The binder covers a patch of loops, edged by a little strand, on a transferase from Microbacteriaceae. The patch mixes exposed phenylalanines and glycines with arginines and small polar side chains. The binder is a helical minibinder of 72 residues. All structures and outcomes here come from computational prediction, and none from an assay.

Target sequence: MARIWEEVETDSGEVSRYRRHGNGRGFVAPGAMVDATAFLDERSYVEKGARVGARAFIGAGSWIESGATVGVGAFIGANVRVGADARIGAGARLGSHSRIGSDVTISPGMRVPSDERIASGSVVRHPHEHPTAA

Starting binder: MSEWDKLSPEEQERRIEEELAKIRAELAAMRAAGASSQERYNKAFDMLEAFAQAQGKSSVMGVLGERLFDEQ

Here is the predicted structure of the unmutated complex.
Amino acid sequence: MARIWEEVETDSGEVSRYRRHGNGRGFVAPGAMVDATAFLDERSYVEKGARVGARAFIGAGSWIESGATVGVGAFIGANVRVGADARIGAGARLGSHSRIGSDVTISPGMRVPSDERIASGSVVRHPHEHPTAA
Amino acid sequence: MSEWDKLSPEEQERRIEEELAKIRAELAAMRAAGASSQERYNKAFDMLEAFAQAQGKSSVMGVLGERLFDEQ
């Protein structure tokens, strides 16, 4: 299997090199770790330091920002932004056009509706599992 | 140009709908048999991949996955 490297010029003028992922041909930055079984659409990007688990699904136009983690079997829809260092739990489902801020934690199995915006630093848990100040 | 790209939009949609129906039927049978959510997801994932390979177009997996897993 041949390695395919593609250069992409960023808005800052920096040229970044990505490799194409085997399953779906999405872009993978150097230093990203994407399981071979994960599906990355050809218009998706996984940035430096990000991790994508087995059988995760990354839809068209989605960006997994630096240091973010996408858990095993998680589904990321189309045109989703997953912010830097966000942690998407195993089996979580993010609807298309949702936007996940930096340092967000999404509990395993959680479902985020399409077009939803989750503020940076948030912790999203199943109902009745939220910690309380008391 | 893949065989998929040569199909009319109507034929592409027909094939998509047919495959989704097969997958949904399989998932329903698995659920009735007690399969876990993860087992059902893994099976659907594998069926999507096989279908996309058969069509010669990896983006097809994305289209079907969105319809199957994307929720409002």

In the starting model, the binder's second helix gathers Tyr41, Asn42, Phe45 and Asp46 around target Arg55, while its Glu49 reaches target Asn23. On the third helix, Met61 and Phe69 rest against target Phe39 and Phe75, respectively, and a short acidic tail follows. Each round makes swaps in the parent sequence, meaning the best binder so far.

## Round 1: Glu71Gly

Under Glu71Gly, the interface is predicted to become far weaker. Glu71, in the binder's tail, forms salt bridges with target Arg93 and Arg111, whereas the variant has no reliable pose. Glycine removes the polar side chain and loosens the backbone, and either could be costly. Glu71 stays.

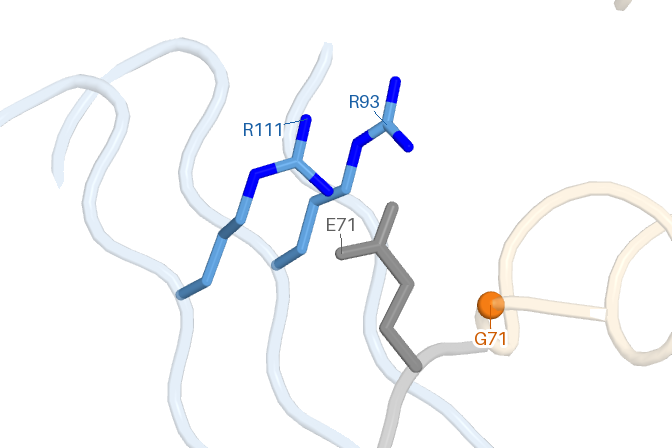
Glu71Gly laid onto the parent's pose near target Arg93 and Arg111, with the old side chain gray, the new one orange and target residues blue. In every panel, a dashed line is a polar contact in that particular model; the description keeps to bonds found in a majority of the models.

## Round 2: Glu66Met

The Glu66Met variant is a stronger predicted binder than the parent sequence. Glu66, on the third helix, only grazes target Phe57, Phe75, Ala78 and Ser96; methionine settles against Phe57, Phe75 and Gly77. A flexible nonpolar chain probably suits these rings better than a carboxylate, which is costly to strip of water. Hydrogen bonds from binder Glu49 to target Asn23 and from binder Asp70 to the target's Ser96 backbone lapse, but Met66 is carried forward.

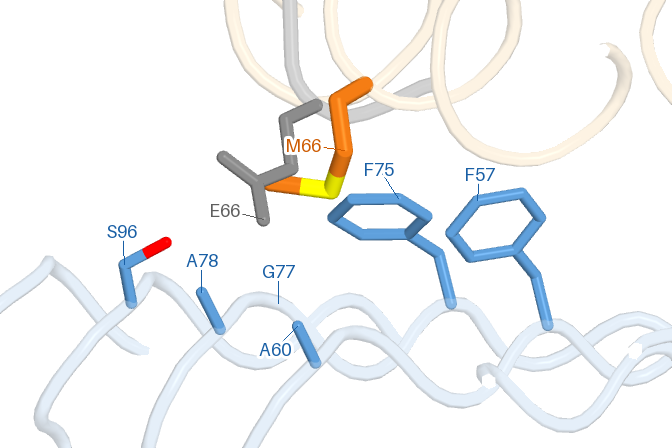
Glu66Met beside target Phe57, Phe75, Gly77 and Ala78.

## Round 3: Phe69Lys

Predicted affinity for the Phe69Lys variant drops sharply. Binder Phe69 lies against target Phe75, and its backbone hydrogen-bonds to target Arg93. With lysine, no dependable pose emerges. Losing the ring is a likely cause, and positive charge near an arginine may add to it. The swap is dropped.

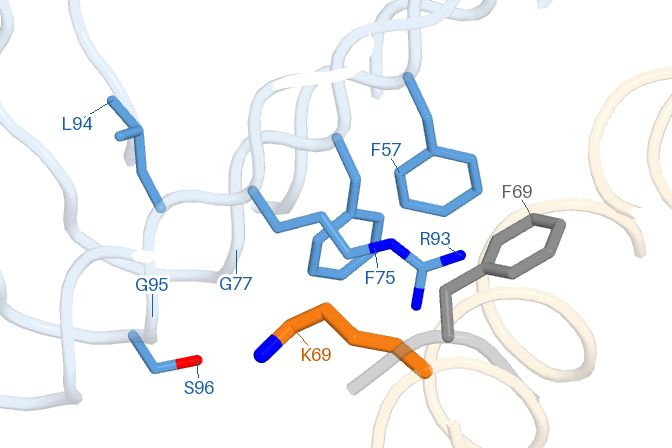
Phe69Lys laid onto the parent's pose near target Phe57, Phe75 and Arg93.

## Round 4: Phe69Leu

Phe69Leu gives a much worse binder in the prediction. Leucine keeps the position hydrophobic, yet the contact with target Phe75 gives way to an uncertain placement of the binder. This suggests that phenylalanine's size or flat aromatic face matters, so Phe69 remains.

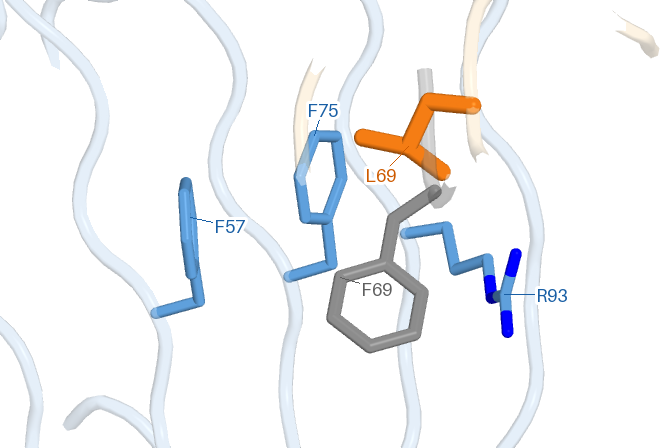
Phe69Leu laid onto the parent's pose near target Phe57, Phe75 and Arg93.

## Round 5: Phe45Val/Asp70Ser

Benchmarked against the parent sequence, Phe45Val/Asp70Ser ranks far lower for predicted binding. Binder Phe45 spreads over target Thr37, Ala38, Phe39 and Arg55, and the tail's Asp70 leans on target Phe75. The variant cannot be placed with confidence. Valine would cover much less surface and serine removes a charge, but their effects cannot be separated. Neither is kept.

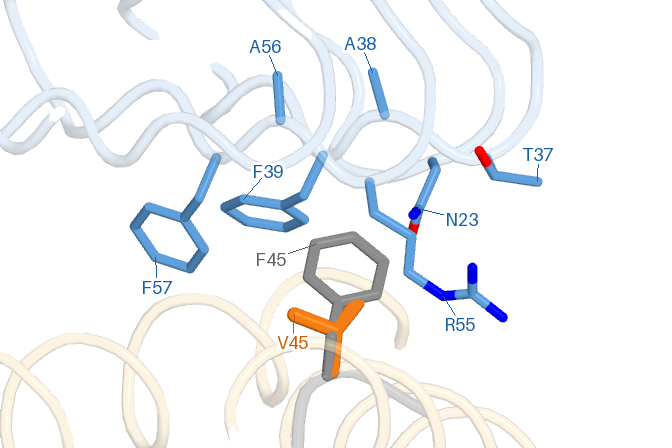
Phe45Val laid onto the parent's pose near target Thr37, Ala38, Phe39 and Arg55.

## Round 6: Glu49Gln

Modelled binding strength for Glu49Gln seems higher than for the parent sequence. Glu49, on the second helix, now only brushes target Asn23, and glutamine restores a hydrogen bond to it. A neutral amide can both donate and accept, which plausibly makes it a better partner for asparagine. Gln49 joins Met66 in the parent.

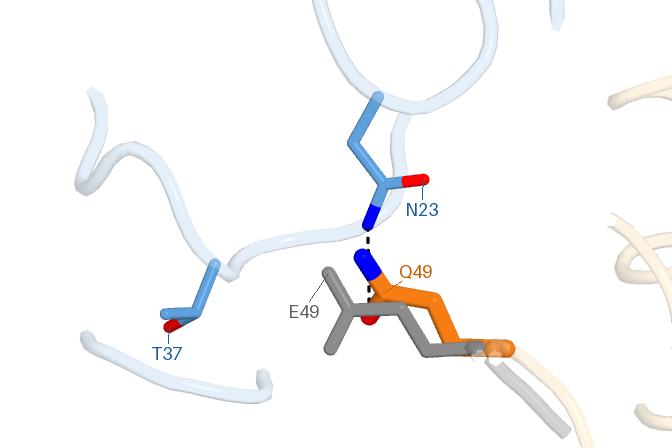
Glu49Gln beside target Asn23 and Thr37.

## Round 7: Phe69Lys

Under Phe69Lys, now on the Gln49 background, the modelled interface again becomes far weaker. Phenylalanine sits against target Phe75, while lysine leaves the pose unresolved. The hydrogen bond gained on the second helix apparently cannot make up for the ring, and the parent is unchanged.

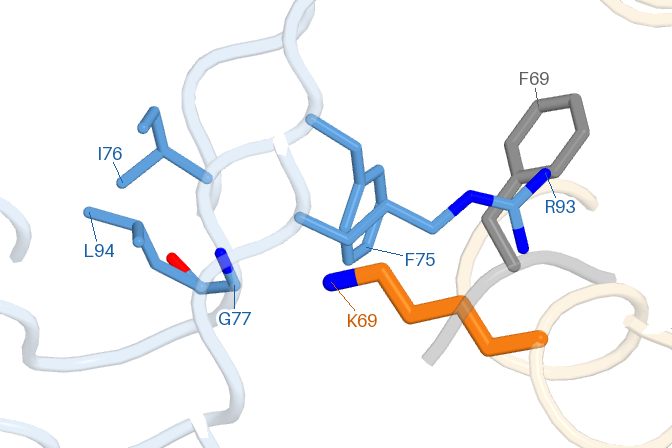
Phe69Lys laid onto the parent's pose near target Phe75, Gly77 and Arg93.

## Round 8: Glu71Gln/Gln72Asp

The Glu71Gln/Gln72Asp variant is predicted to bind about as well as the parent sequence. In this parent, both tail residues only skim target Arg111, with Gln72 also near target Arg93. After the swaps, Gln71 hydrogen-bonds to Arg111 and Asp72 to target Ser114. The tail seems to accept different polar arrangements, though moving the charge along may mask its loss at position 71. The pair is not adopted.

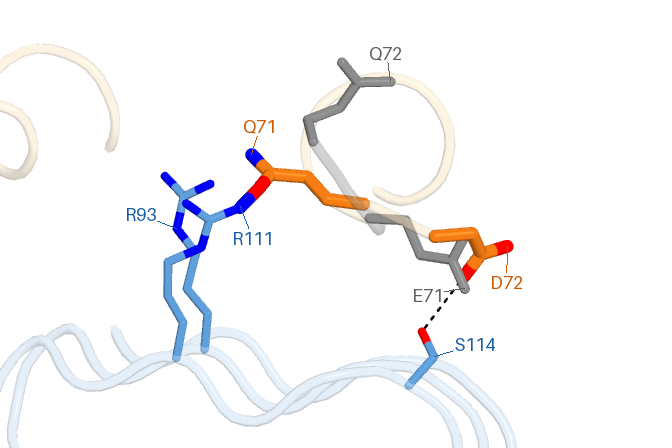
Glu71Gln/Gln72Asp near target Arg93, Arg111 and Ser114, with the old binder laid onto the new pose.

## Round 9: Met61His

Computed affinity for the Met61His variant goes down. Binder Met61 rests on target Phe39; histidine keeps that contact and adds target Phe57, but binder Gln49 loses its hydrogen bond to target Asn23. A rigid, polar ring may fit this aromatic surface less comfortably, even while touching more of it. Met61 stays.

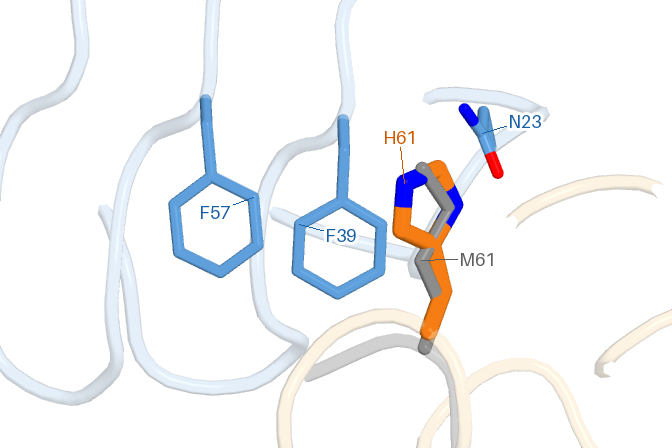
Met61His beside target Asn23, Phe39 and Phe57.

## Round 10: Ala44Gly/Leu48Met

Ala44Gly/Leu48Met yields a better predicted binder. Neither position on the second helix makes lasting contact with the target, before or after. Elsewhere, binder Tyr41 gains packing against target Phe75, and binder Glu71 regains its salt bridge with target Arg111. The helices may settle differently, but that is an inference, and neither swap can be credited alone. Both enter the parent sequence.

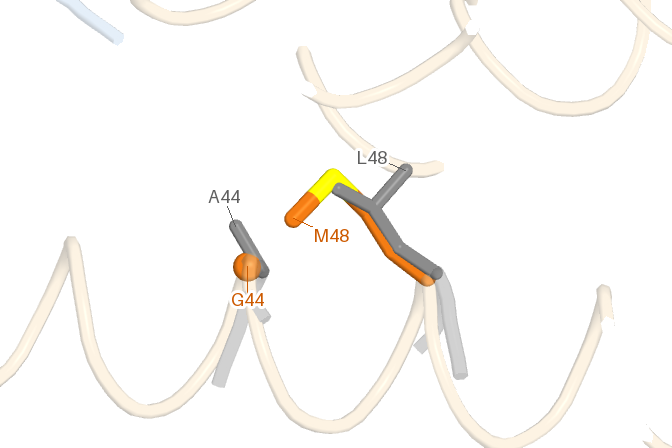
Ala44Gly/Leu48Met, with no target residue close enough to be drawn.

## Round 11: Glu71Asp

Set against the parent sequence, Glu71Asp ranks about equally for predicted binding. Binder Glu71 pairs with target Arg111 and hydrogen-bonds through its backbone to target Ser114. The shorter aspartate gives up the salt bridge and nestles against Ser114, bonding to its side chain and backbone. The exchange appears even, and Glu71 is retained.

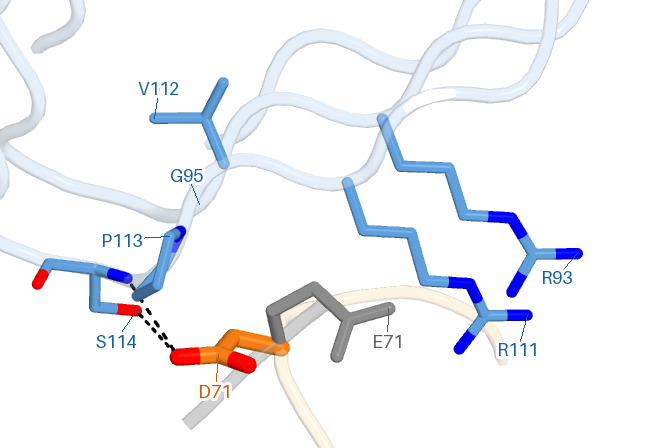
Glu71Asp near target Arg93, Arg111 and Ser114.

## Round 12: Arg31Lys

Computed binding strength for Arg31Lys seems level with the parent sequence. Neither side chain holds a stable contact with the target from this spot on the first helix, and the positive charge is preserved. Arg31 remains.

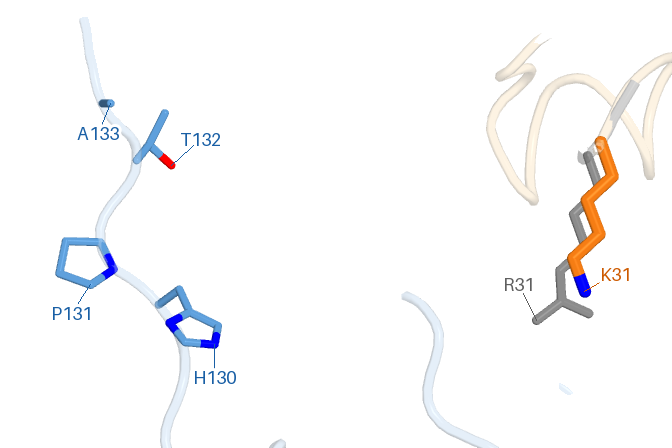
Arg31Lys near target His130, Pro131, Thr132 and Ala133.

## Round 13: Leu68Arg

Under Leu68Arg, the interface is expected to become far weaker. Leu68, on the third helix, has no persistent target contact, yet the variant lacks a trustworthy pose, so contacts do not explain the loss. Arginine might disturb the binder's own packing next to Phe69, or repel the target's arginines. The swap is discarded.

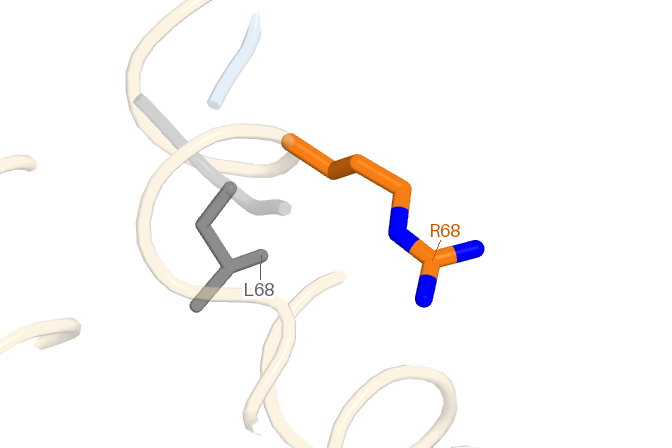
Leu68Arg laid onto the parent's pose, with no target residue close enough to be drawn.

## Round 14: Arg40Met/Tyr41His

The Arg40Met/Tyr41His variant is a weaker predicted binder. Binder position 40 stays out of the interface. Tyr41 packs against target Arg55, Gly73 and Phe75 and hydrogen-bonds to the Arg55 backbone. Histidine keeps that bond and adds one to the Gly73 backbone, but packs only against Gly73. Binder Met66 also loses target Ala78, and binder Glu71 its salt bridge with target Arg111. The smaller ring is a plausible cause, though it is not tested alone. Neither swap is kept.

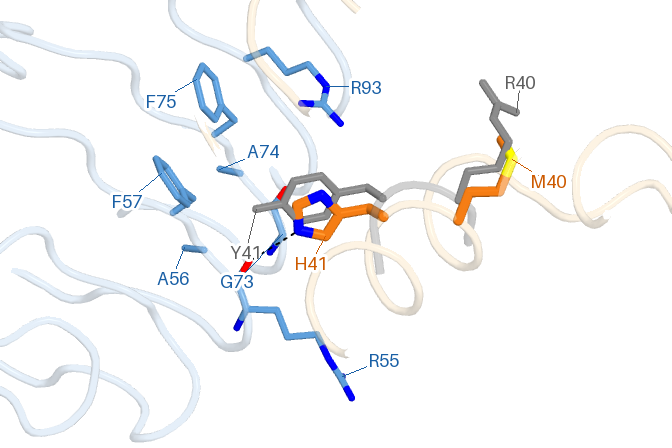
Arg40Met/Tyr41His near target Arg55, Gly73 and Phe75.

## Round 15: Phe69Val

Predicted affinity for the Phe69Val variant falls steeply, and no convincing pose replaces the one with Phe69 against target Phe75. Valine is short and favors helices less. Like lysine and leucine, it lacks the aromatic ring, which is the simplest explanation for all of these losses. Phe69 stays.

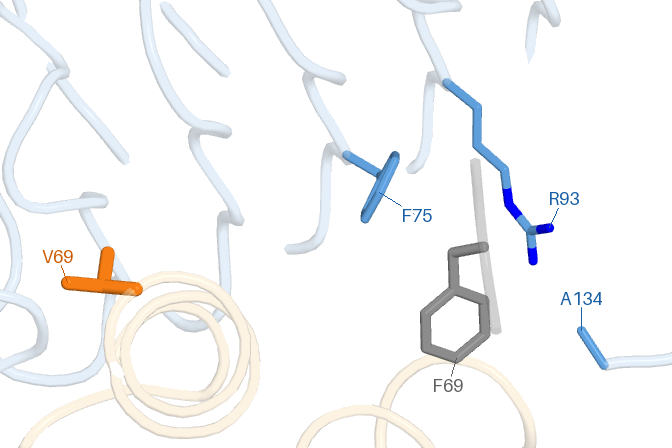
Phe69Val laid onto the parent's pose near target Phe75 and Arg93.

## Round 16: Gly65Asp/Gln72Met

Gly65Asp/Gln72Met makes a much worse binder by prediction. Gly65, on the third helix, just grazes target Phe57 and Phe75, while aspartate presses against Phe57. Gln72 skims target Ser114, whereas Met72 bonds through its backbone to target Arg93 and Arg111. Binder Ser58 gains a hydrogen bond to the target's Gly24 backbone, but binder Asp70 and Glu71 lose their holds on target Phe75, Ser96 and Arg111. A charge crowded against an aromatic ring may displace the tail, although either swap could be responsible. Both are dropped.

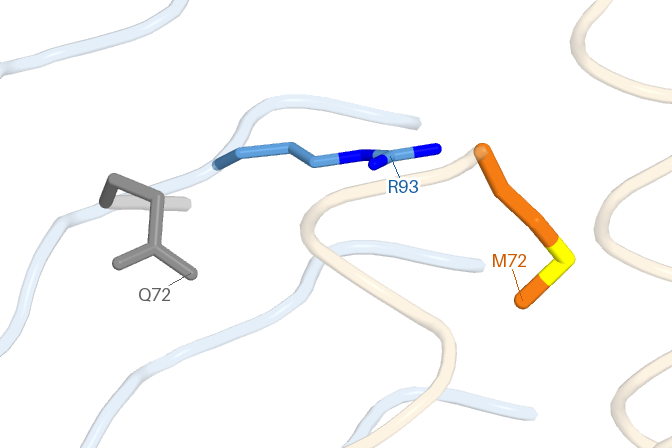
Gln72Met near target Arg93, with the old binder laid onto the new pose.

## Round 17: Asp70Tyr

Compared with the parent sequence, Asp70Tyr ranks lower for modelled binding. Binder Asp70 touches target Phe75 and hydrogen-bonds to the side chain and backbone of target Ser96. Tyrosine trades those bonds for packing against target Phe75, Gly95 and Ser96 and a bond to target Ser114. Its bulk may shift the binder, since Tyr41, Met66 and Glu71 lose their contacts with target Phe75, Ala78 and Arg111, respectively. Asp70 is retained.

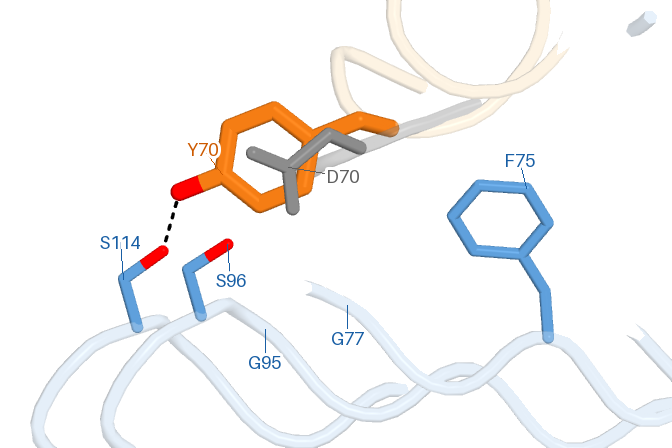
Asp70Tyr beside target Phe75, Gly95, Ser96 and Ser114.

## Round 18: Leu27Ile

Predicted binding strength for Leu27Ile seems about level with the parent sequence. This conservative swap on the first helix makes no lasting target contact with either side chain, and it is not taken up.

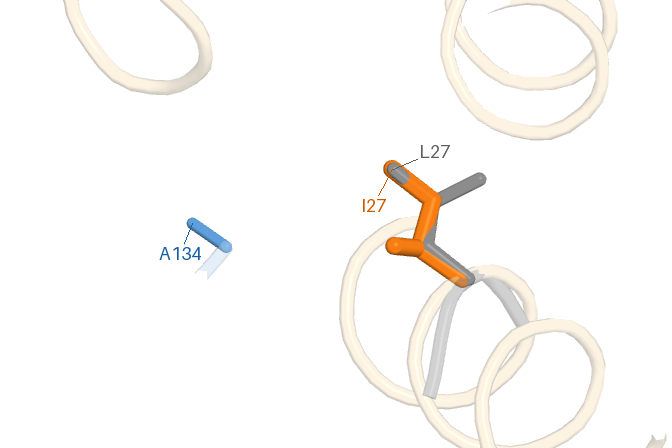
Leu27Ile near target Ala134.

## The resulting design

The best design carries Ala44Gly/Leu48Met/Glu49Gln/Glu66Met. It is predicted to bind far better than the starting binder, with a confidently modelled interface.

Final binder: MSEWDKLSPEEQERRIEEELAKIRAELAAMRAAGASSQERYNKGFDMMQAFAQAQGKSSVMGVLGMRLFDEQ

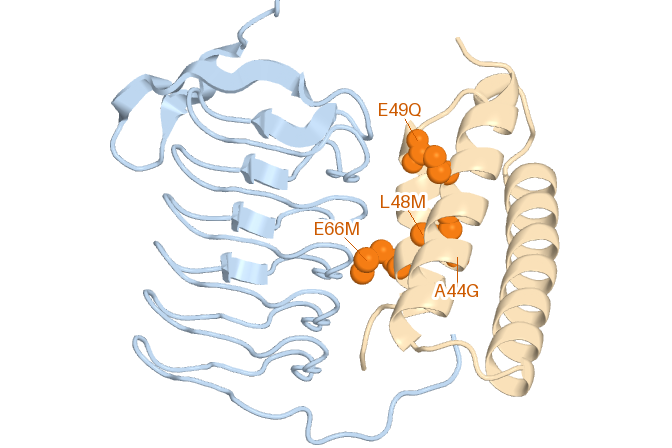
The whole final complex, with the target pale blue, the binder pale orange and side chains that differ from the start as orange spheres.

The predictions favor nonpolar cover for the target's phenylalanines: binder Phe69 on Phe75, Met66 across Phe57, Phe75, Gly77 and Ala78, and Met61 on Phe39. Around target Arg55, they support keeping binder Tyr41 and Phe45, though each is changed only in a pair; the contacts from binder Asn42 and Asp46 go untested.

At the edges, they favor a neutral amide at binder position 49 for target Asn23, a compact hydrogen-bonding residue at 70 for target Ser96, and a polar one at 71 for target Arg111 or Ser114. Binder Gly44 and Met48 help as a pair without touching the target.

The models argue against nonaromatic residues at binder position 69, glycine at 71, arginine at 68, histidine at 61, tyrosine at 70, and aspartate at 65 combined with methionine at 72. New contacts are a poor guide here when they come at the expense of existing ones.